The target is bacterial dihydrofolate reductase type 5.

Target sequence: MKVSLMAAKAKNGVIGCGPHIPWSAKGEQLLFKALTYNQWLLVGRKTFESMGALPNRKYAVVTRSAWTADNDNVIVFPSIEEAMYGLAELTDHVIVSGGGEIYRETLPMASTLHISTIDIEPEGDVFFPNIPNTFEVVFEQHFSSNINYCYQIWQKG

Starting binder sequence: SKEEKKAKKLMKEAEKKEKELKKLIEEVKKGEDKKEVYEKLLILLREVIELMMEAIKVDPKATQEVRKLLESVRKITIKVEEMLEQ

This is the structural model for those sequences.
């Protein structure tokens, strides 16, 4: 099973402030919307509750607590390890969509990273982990918008 | 080379999908179902991005052509989304 991480982060590494994402860059979410269409997403419970369930995606939600979702597109797992084991029976590709703890624990498993860096330095308490030197940037493009952003694809070497 | 020819073929397919994305502008103008147009948008956009990514993987020299196509696709997608919000 291929593991990809997909994240939008600020220049200072912030990916959230509590349940809120403190920016909106026009066009930035297009890659997320397209790449996740009809795909399995791996997310922590907090991120899932903040993001909401998008149509035409399937969700593996990780939480240690007794938690259930209302829709048929969600499977709950008590740990990332159990989620990855279960997902390997369901799909050839999972897209990790946050939050910070989930990114940190799954980064060693990933072969591809899709990273948007937003040209802003907000205050926040959730950070994207440092990317190991085992990854290389294989594509980079700068986009001008209401807030400028840089899209990168990283591959494990 | 073999890699260059494969990348050019992938980029040609991506350009065809870009043209299909442009046609969505006309579908919105005709009053086609917004949910159906949005689903077509996401499917086509995913297909274009996958073709672009494979082209770069096969031949990194395709990168500049990919950048041009991705900027065009981004502009089209923004326009379609804005039209669907009306």
């Amino acid at each position: 099973m291929k593991v990809s991480l997909m994240a939008a982060k600020a220049k200072n590494g912030v990916i959230g402030c509590g349940p809120h994402i403190p920016w909106s860059a026009k066009g930035e979410q297009l890659l997320f919307k397209a790449l996740t269409y009809n795909q399995w997403l791996l997310v922590g419970r907090k991120t899932f509750e903040s993001m909401g369930a998008l149509p035409n995606r399937k969700y593996a939600v990780v939480t240690r607590s007794a938690w259930t979702a209302d829709n048929d597109n969600v499977i709950v797992f008590p740990s990332i390890e159990e989620a990855m084991y279960g997902l390997a029976e369901l799909t050839d590709h999972v897209i990790v969509s946050g939050g910070g703890e989930i990114y940190r624990e799954t980064l060693p498993m990933a072969s591809t990273l899709h990273i948007s860096t937003i040209d802003i330095e907000p205050e926040g308490d959730v950070f994207f982990p440092n990317i190991p030197n085992t990854f290389e940037v294989v594509f980079e493009q700068h986009f001008s918008s209401n807030i400028n952003y840089c899209y990168q694809i990283w591959q494990k070497g | 080379s073999k890699e260059e020819k494969k990348a050019k073929k992938l980029m040609k397919e991506a350009e065809k999908k870009e043209k299909e994305l442009k046609k969505l502008i006309e579908e919105v103008k005709k009053g086609e179902d917004k949910k159906e147009v949005y689903e077509k948008l996401l499917i086509l956009l995913r297909e274009v991005i996958e073709l672009m990514m494979e082209a770069i993987k096969v031949d990194p020299k395709a990168t500049q052509e990919v950048r041009k196509l991705l900027e065009s696709v981004r502009k089209i997608t923004i326009k379609v989304e804005e039209m669907l919000e009306q």

All structures and binding effects described here are computed predictions, not experimental findings.

## Variant 1: position 81

The mutation p.Glu81Asp shortens an acidic side chain in the binder's third helix, where Glu81 forms a salt bridge with target Lys33. With this change, the binder is predicted to bind more strongly than the starting design.

Asp81 gives up that bridge and rests against target Leu30. The shorter side chain may fit more comfortably beside this target helix, although the contacts alone do not explain the gain. This variant becomes the best design so far.

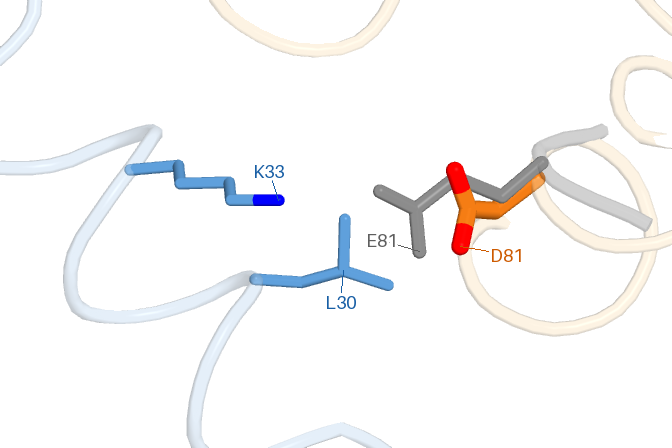
The p.Glu81Asp site with target Leu30 and Lys33, showing the old side chain in gray, the new one in orange and target residues in blue. Here and below, any dashes link polar atoms that lie close in one sampled model; the description keeps to bonds found in a majority of the models.

## Variant 2: position 39

Glu39, in the binder's second helix, grazes target loop residues Tyr37 and Asn56. Applied to the best design so far, p.Glu39Gln is predicted to be neutral for binding.

Gln39 makes the same faint contacts, suggesting that the charge contributes little here. Glu39 stays.

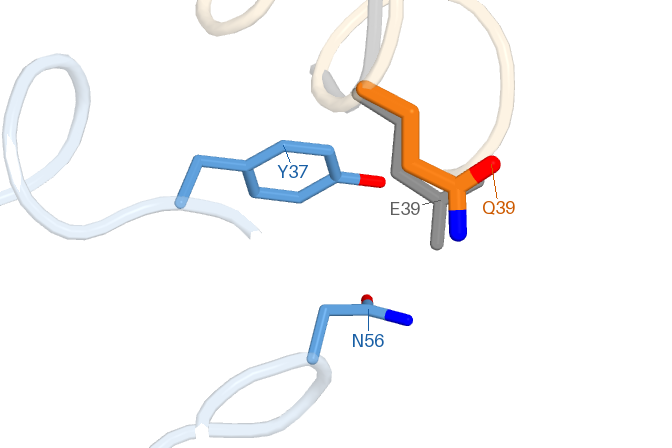
The p.Glu39Gln site with target Tyr37 and Asn56.

## Variant 3: position 63

The mutation p.Thr63Val swaps a hydroxyl for a methyl group in the third helix, where the binder's threonine lies against target Phe139. The variant's predicted grip is about as tight as before.

Val63 only brushes the ring, while binder Glu39 settles against target Tyr37. The two side chains are similar in shape, and the extra hydrophobicity apparently buys nothing. The mutation is not kept.

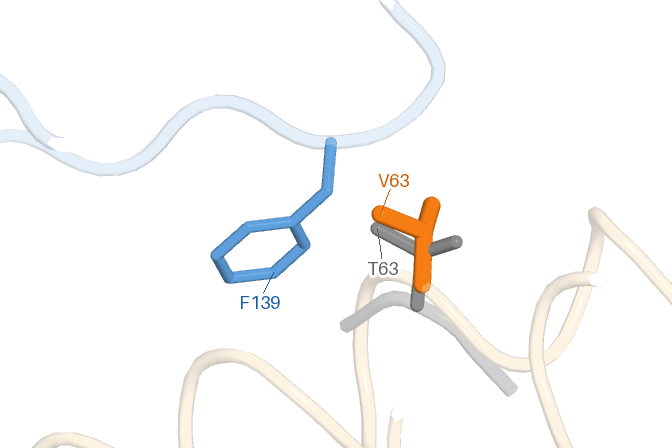
The p.Thr63Val site with target Phe139.

## Variant 4: positions 42, 53, 67 and 81

The binder is altered by p.Leu42Tyr, p.Met53His, p.Arg67Phe and p.Asp81Leu. In its second helix, Leu42 lies against target Lys33, Ala34 and Tyr37, and Met53 against target His114 and Ile153. In its third, Arg67 contacts target Phe139 and Gln141 and hydrogen-bonds to Gln141 and the Glu140 backbone, while Asp81 touches target Leu30. The predicted grip is greatly loosened.

No reliable bound arrangement emerges, so there are no new contacts to interpret. Crowding by the tyrosine or a poor fit of the more polar histidine could contribute, but no mutation can be singled out. All are discarded.

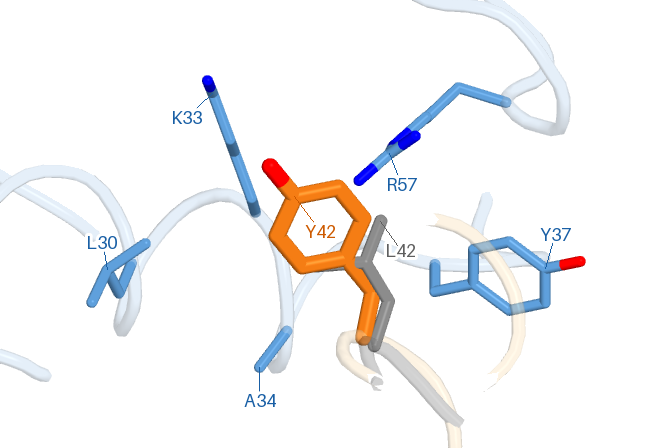
The p.Leu42Tyr site with target Leu30, Lys33, Ala34, Tyr37 and Arg57.

## Variant 5: positions 42, 45, 52 and 56

Here p.Leu42Phe, p.Leu45Val, p.Met52Gln and p.Ile56Glu all fall in the binder's second helix. Leu42 meets target Lys33, Ala34 and Tyr37; Leu45 meets target Leu30 and Ala34; Met52 has no lasting contact; and Ile56 leans on target Phe139. Predicted binding drops sharply.

Phe42 trades target Tyr37 for Leu30, and the smaller Val45 retains only Ala34. Gln52 reaches target Phe139, but Glu56 merely skims that ring and Val138. Binder Met53 also loses target His114. Disturbed nonpolar packing and a charge beside a hydrophobic patch are plausible causes, and the set is rejected.

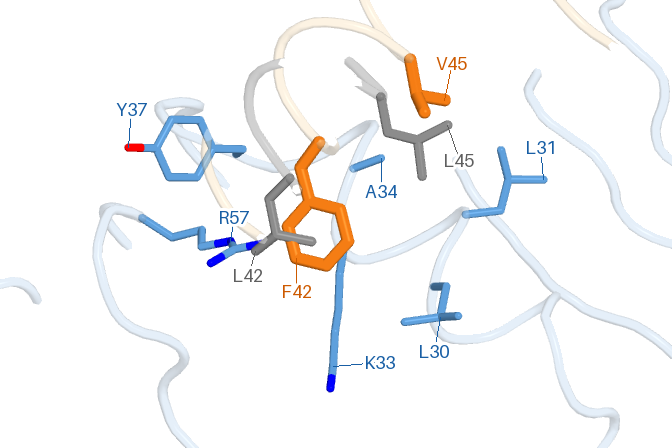
The p.Leu42Phe and p.Leu45Val sites with target Leu30, Leu31, Lys33, Ala34, Tyr37 and Arg57.

## Variant 6: position 67

The mutation p.Arg67Gln removes a positive charge from the binder residue that lies along target strand residues Phe139, Glu140 and Gln141. So edited, the binder is expected to bind about as strongly.

Gln67 reproduces the packing, the hydrogen bond to the target's Glu140 backbone and the bond from its own backbone to target Gln141. These interactions evidently need no charge. Arg67 remains.

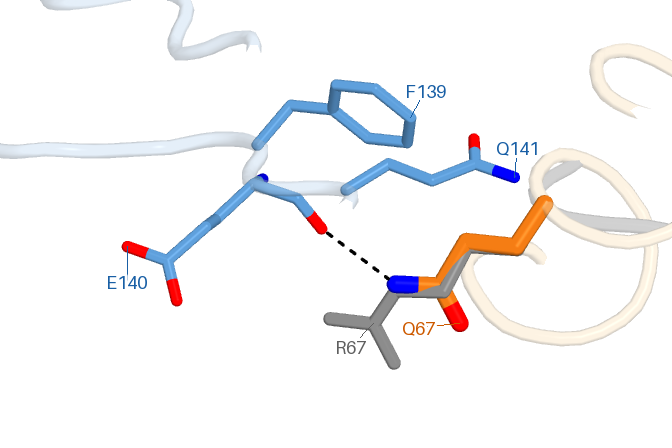
The p.Arg67Gln site with target Phe139, Glu140 and Gln141.

## Variant 7: positions 38, 64, 70 and 74

This variant combines p.Tyr38Phe in the binder's second helix with p.Gln64Arg, p.Leu70Phe and p.Arg74Met in its third. Tyr38 grazes target Lys33, and Gln64 has no persistent partner. Leu70 sits against target Phe139, Phe143 and Tyr151, while Arg74 lies on target Phe143 and hydrogen-bonds to the Ser144 backbone. Together, the mutations are predicted to benefit binding.

Phe70 keeps the leucine's aromatic neighbors and adds target Leu31 and Gln141. Met74 gives up the hydrogen bond but touches target Gly27 and Leu31 as well as Phe143. Phe38 rests on target Leu30 and Lys33, whereas Arg64 remains unengaged. Elsewhere, binder Glu39 engages target Tyr37 and Asn56, and binder Thr77 meets target Leu30.

The likely advantage is fuller nonpolar coverage between the target's helix and its aromatic strand residues, though no mutation is tested alone. All four join Asp81 in the best design so far.

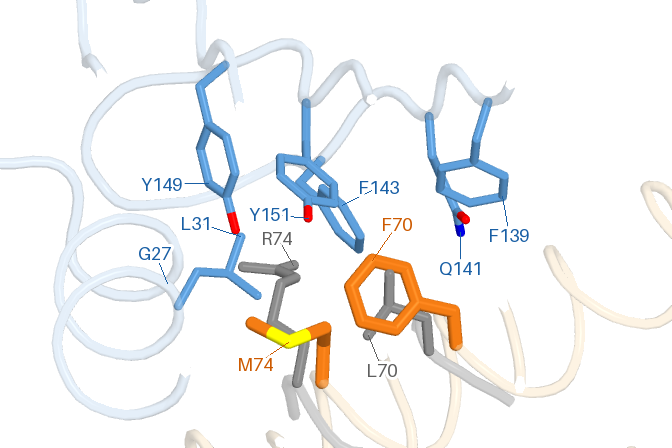
The p.Leu70Phe and p.Arg74Met sites with target Gly27, Leu31, Phe139, Gln141, Phe143, Tyr149 and Tyr151.

## Variant 8: position 9

The mutation p.Lys9Arg exchanges basic residues in the binder's first helix, where Lys9 makes no sustained target contact. The modelled grip is essentially no tighter or looser than before.

Arg9 also stays clear of the target, as suits a position away from the interface. Binder Phe38 loses contact with target Lys33, to no evident effect. Lys9 is retained.

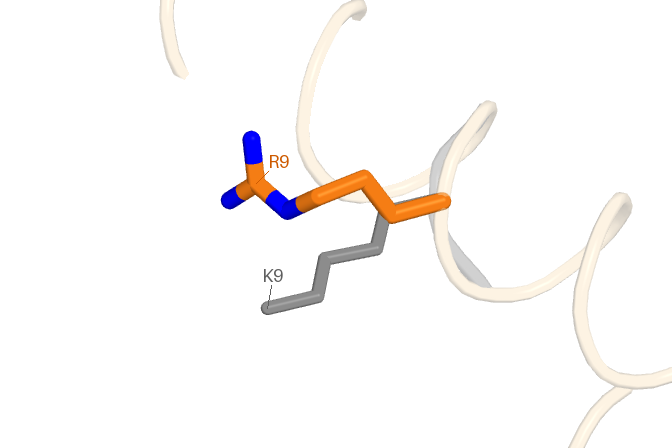
The p.Lys9Arg site, with no target residue near enough to be drawn.

## Variant 9: position 43

The binder is altered by p.Ile43Leu, at a second-helix residue that rests on target Tyr37. Its predicted grip stays much as it was.

Leu43 meets the same ring, which seems to accept either branching pattern in an aliphatic partner. The change is not adopted.

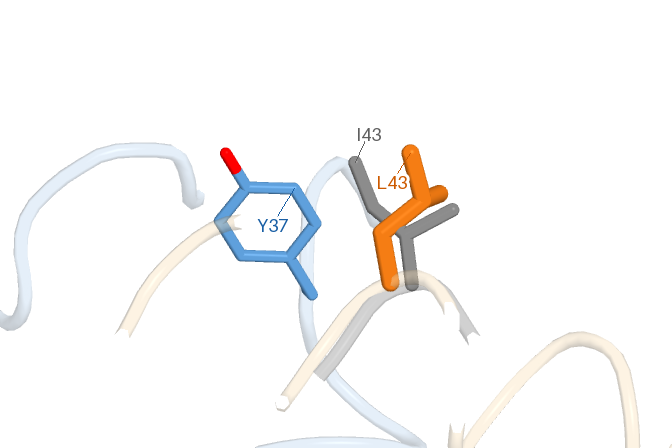
The p.Ile43Leu site with target Tyr37.

## Variant 10: position 82

Near the end of the binder's third helix, p.Glu82Gln neutralizes a residue that forms a salt bridge with target Lys26. Predicted binding stays about level.

Gln82 has only a glancing contact with the lysine. Binder Asp81 and Glu85 also pair with it in the best design so far, which may make any one bridge expendable. Glu82 stays.

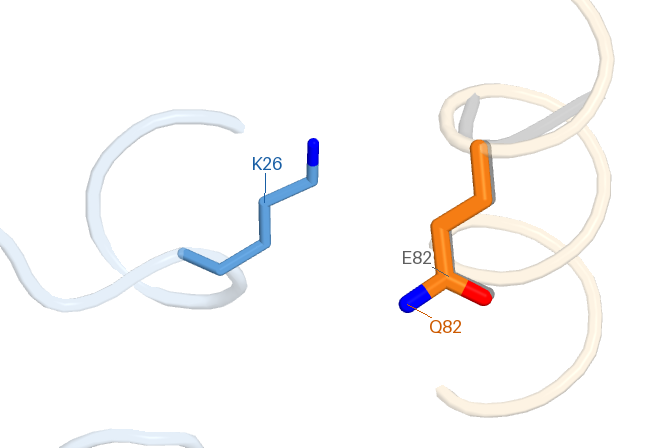
The p.Glu82Gln site with target Lys26.

## Variant 11: position 71

The mutation p.Glu71Asp shortens a third-helix binder residue that hydrogen-bonds to target Gln141. With it, the binder is predicted to bind roughly as strongly.

Asp71 loses the bond and just brushes target Gln141 and Phe143. Water competes well for such polar groups, which may explain why the bond is worth little. Glu71 is kept.

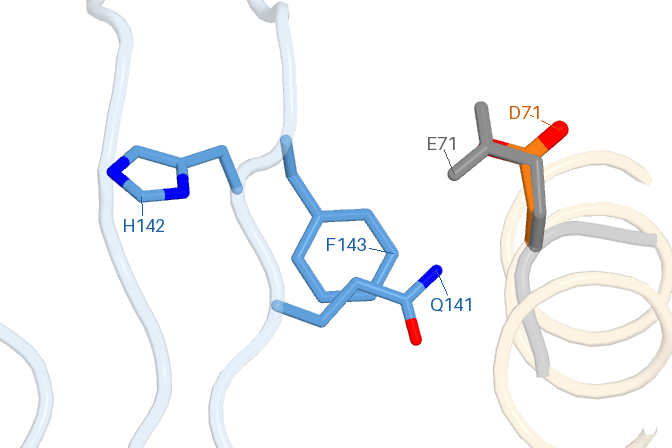
The p.Glu71Asp site with target Gln141, His142 and Phe143.

## Variant 12: positions 42, 56, 81 and 82

The mutations are p.Leu42Arg, p.Ile56Trp, p.Asp81Ile and p.Glu82Pro. Binder Leu42 sits against target Lys33, Ala34 and Tyr37, and Ile56 against target Phe139. Binder Asp81 touches target Leu30 and, like Glu82, forms a salt bridge with target Lys26. The combination is predicted to be highly detrimental to binding.

The binder shifts on the target. Arg42 keeps only target Tyr37, hydrogen-bonding to its backbone, and Trp56 leaves Phe139 for target Glu136, Val138, Gln155 and Gly157. Ile81 meets target Leu30, Lys33 and Ala34, while Pro82 has no stable contact. Larger side chains may displace the second helix, and proline may disrupt the third. None is carried forward.

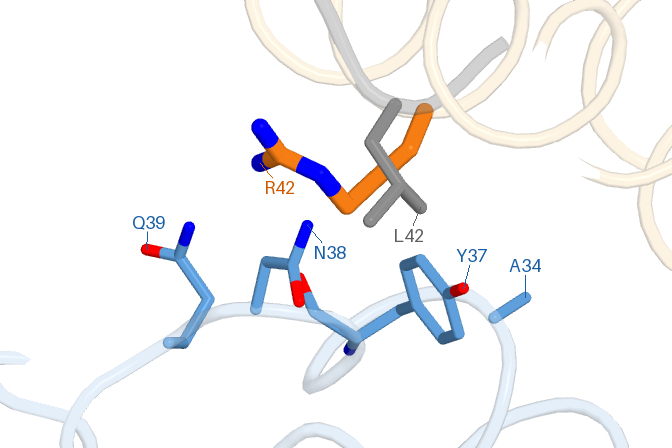
The p.Leu42Arg site with target Ala34, Tyr37, Asn38 and Gln39, with the old binder laid onto the new pose.

## Variant 13: positions 42, 56, 67 and 85

This variant carries p.Leu42Asp, p.Ile56Lys, p.Arg67Phe and p.Glu85Gln. Beforehand, binder Leu42 covers target Lys33, Ala34 and Tyr37, and Ile56 touches target Phe139. Binder Arg67 lies along target residues 139 to 141, and Glu85 pairs with target Lys26. The predicted grip is far looser than before.

The binder again moves. Asp42 leaves the target's helix for its loop, touching Tyr37 and hydrogen-bonding to Asn38 and Gln39. Lys56 lies on target Val138 and Phe139, Phe67 packs along the strand without hydrogen bonds, and Gln85 meets target Pro55. Placing charges at two hydrophobic contacts is a likely cause, though it is not isolated. The variant is dropped.

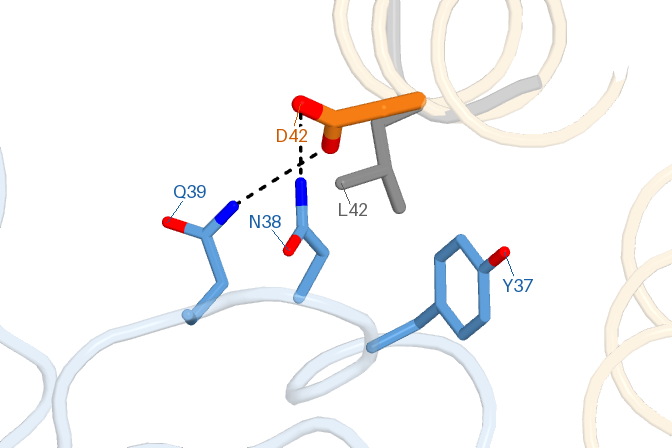
The p.Leu42Asp site with target Tyr37, Asn38 and Gln39, with the old binder laid onto the new pose.

## Variant 14: positions 42, 46, 52 and 71

The binder is altered by p.Leu42Lys, p.Arg46Asn, p.Met52Trp and p.Glu71Ser. Its Leu42 contacts target Lys33, Ala34 and Tyr37, while Arg46 contacts target Ala34 and Gln39 and hydrogen-bonds to the Tyr37 backbone. Its Met52 now rests on target Phe139, and Glu71 bonds to target Gln141. The modelled grip is severely loosened.

No dependable binding position is found, and the mutations are set aside. Leu42 has now been replaced by aromatic, basic and acidic residues, always with a large predicted loss. This suggests a need for a compact aliphatic side chain, but other mutations accompany every replacement.

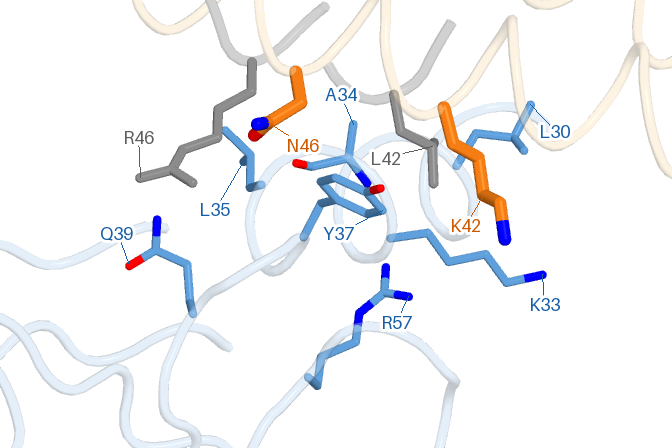
The p.Leu42Lys and p.Arg46Asn sites with target Leu30, Lys33, Ala34, Leu35, Tyr37, Gln39 and Arg57.

## Variant 15: position 85

Here p.Glu85Gln appears alone, at the tip of the binder's third helix, where the glutamate pairs with target Lys26. Predicted binding hardly moves.

Gln85 makes no lasting contact, and binder Asp81 also loses its bridge to the lysine. These ion pairs appear dispensable, and this mutation alone is unlikely to explain variant 13. Glu85 remains.

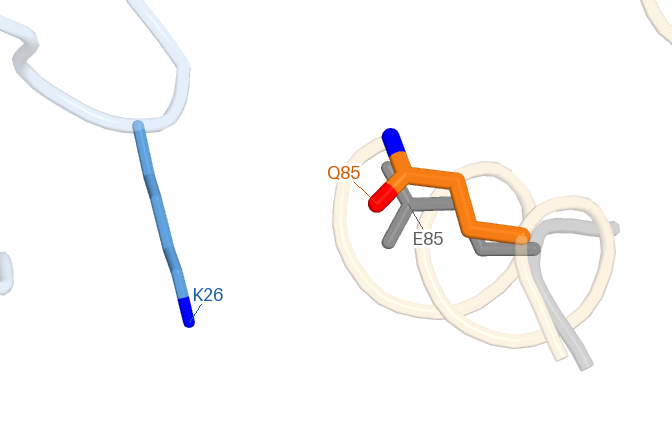
The p.Glu85Gln site with target Lys26.

## Variant 16: position 85

The mutation p.Glu85Asp preserves the charge but shortens the binder side chain that reaches target Lys26. The edited binder is expected to bind about as strongly.

Asp85 forms no bridge, and binder Phe38 slips off target Lys33. As with glutamine, losing the pairing seems to cost little. The change is not kept.

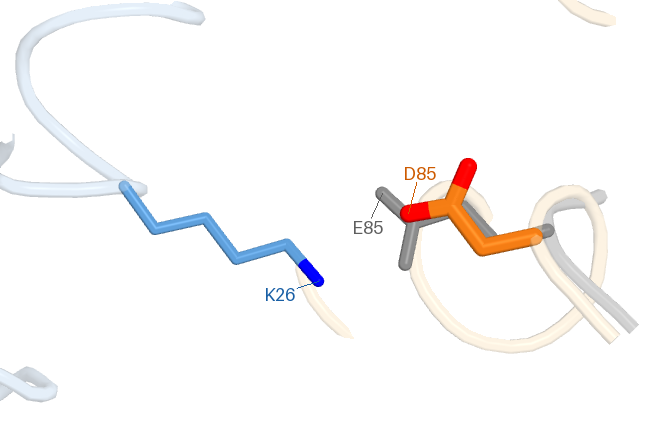
The p.Glu85Asp site with target Lys26.

## Variant 17: positions 63, 67, 77 and 85

The binder's third helix receives p.Thr63Leu, p.Arg67Glu, p.Thr77Ala and p.Glu85Asn. Thr63 now only grazes target Phe139, Arg67 packs and hydrogen-bonds along target residues 139 to 141, Thr77 touches target Leu30, and Glu85 pairs with target Lys26. The set is predicted to be roughly neutral for binding.

Leu63 rests on target Phe139. Glu67 keeps that ring and its own backbone bond to target Gln141, but loses the bond to Glu140. Ala77 skims target Leu30, Asn85 disengages, and binder Asp81 loses its salt bridge. These positions may be tolerant, or better packing may offset the losses. The variant is not adopted.

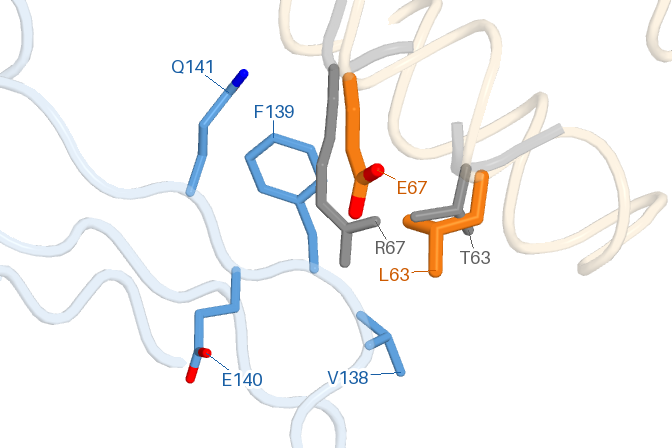
The p.Arg67Glu and p.Thr63Leu sites with target Val138, Phe139, Glu140 and Gln141.

## What the predictions favor

The best design overall is variant 7, carrying p.Tyr38Phe, p.Gln64Arg, p.Leu70Phe, p.Arg74Met and p.Glu81Asp. It has a confidently modelled interface and is predicted to bind better than the starting design.

Final binder sequence: SKEEKKAKKLMKEAEKKEKELKKLIEEVKKGEDKKEVFEKLLILLREVIELMMEAIKVDPKATREVRKLFESVMKITIKVDEMLEQ

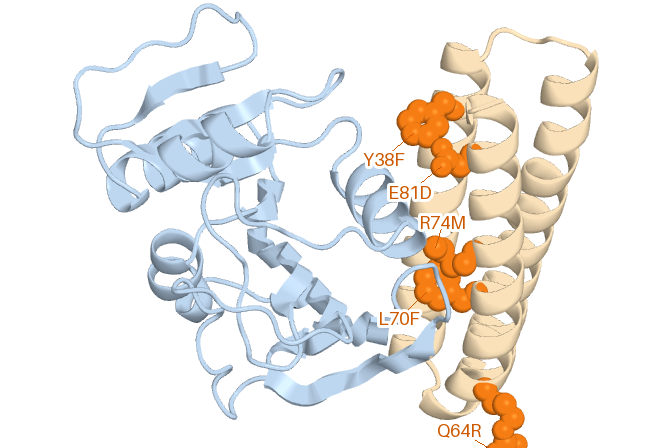
The final complex, with the target in pale blue, the binder in pale orange and side chains that differ from the start as orange spheres.

The predictions favor a largely hydrophobic face spanning the target's helix and strands. On the binder's second helix, Phe38, Leu42, Leu45 and Ile49 cover target Leu30, Lys33, Ala34 and Leu35, while Arg46 bonds to the target's Tyr37 backbone. Binder Met52 and Ile56 meet target Phe139, and Met53 meets target His114 and Ile153. On the third helix, aromatic Phe70 and flexible, nonpolar Met74 link target Leu31 to the surface around Phe143, although their support comes from a combined variant.

At binder position 81, the predictions prefer aspartate to glutamate, the only gain traced to a single mutation. Position 43 accepts isoleucine or leucine, position 67 accepts arginine or glutamine, and positions 39, 63, 71, 82 and 85 tolerate conservative changes. Individual salt bridges to target Lys26 appear optional.

The predictions disfavor combinations that put charged or bulky aromatic residues at binder positions 42 and 56. Phenylalanine at 67, aliphatic residues at 81 and proline at 82 also occur only in variants with large predicted losses, so they warrant caution even though their separate effects are unknown.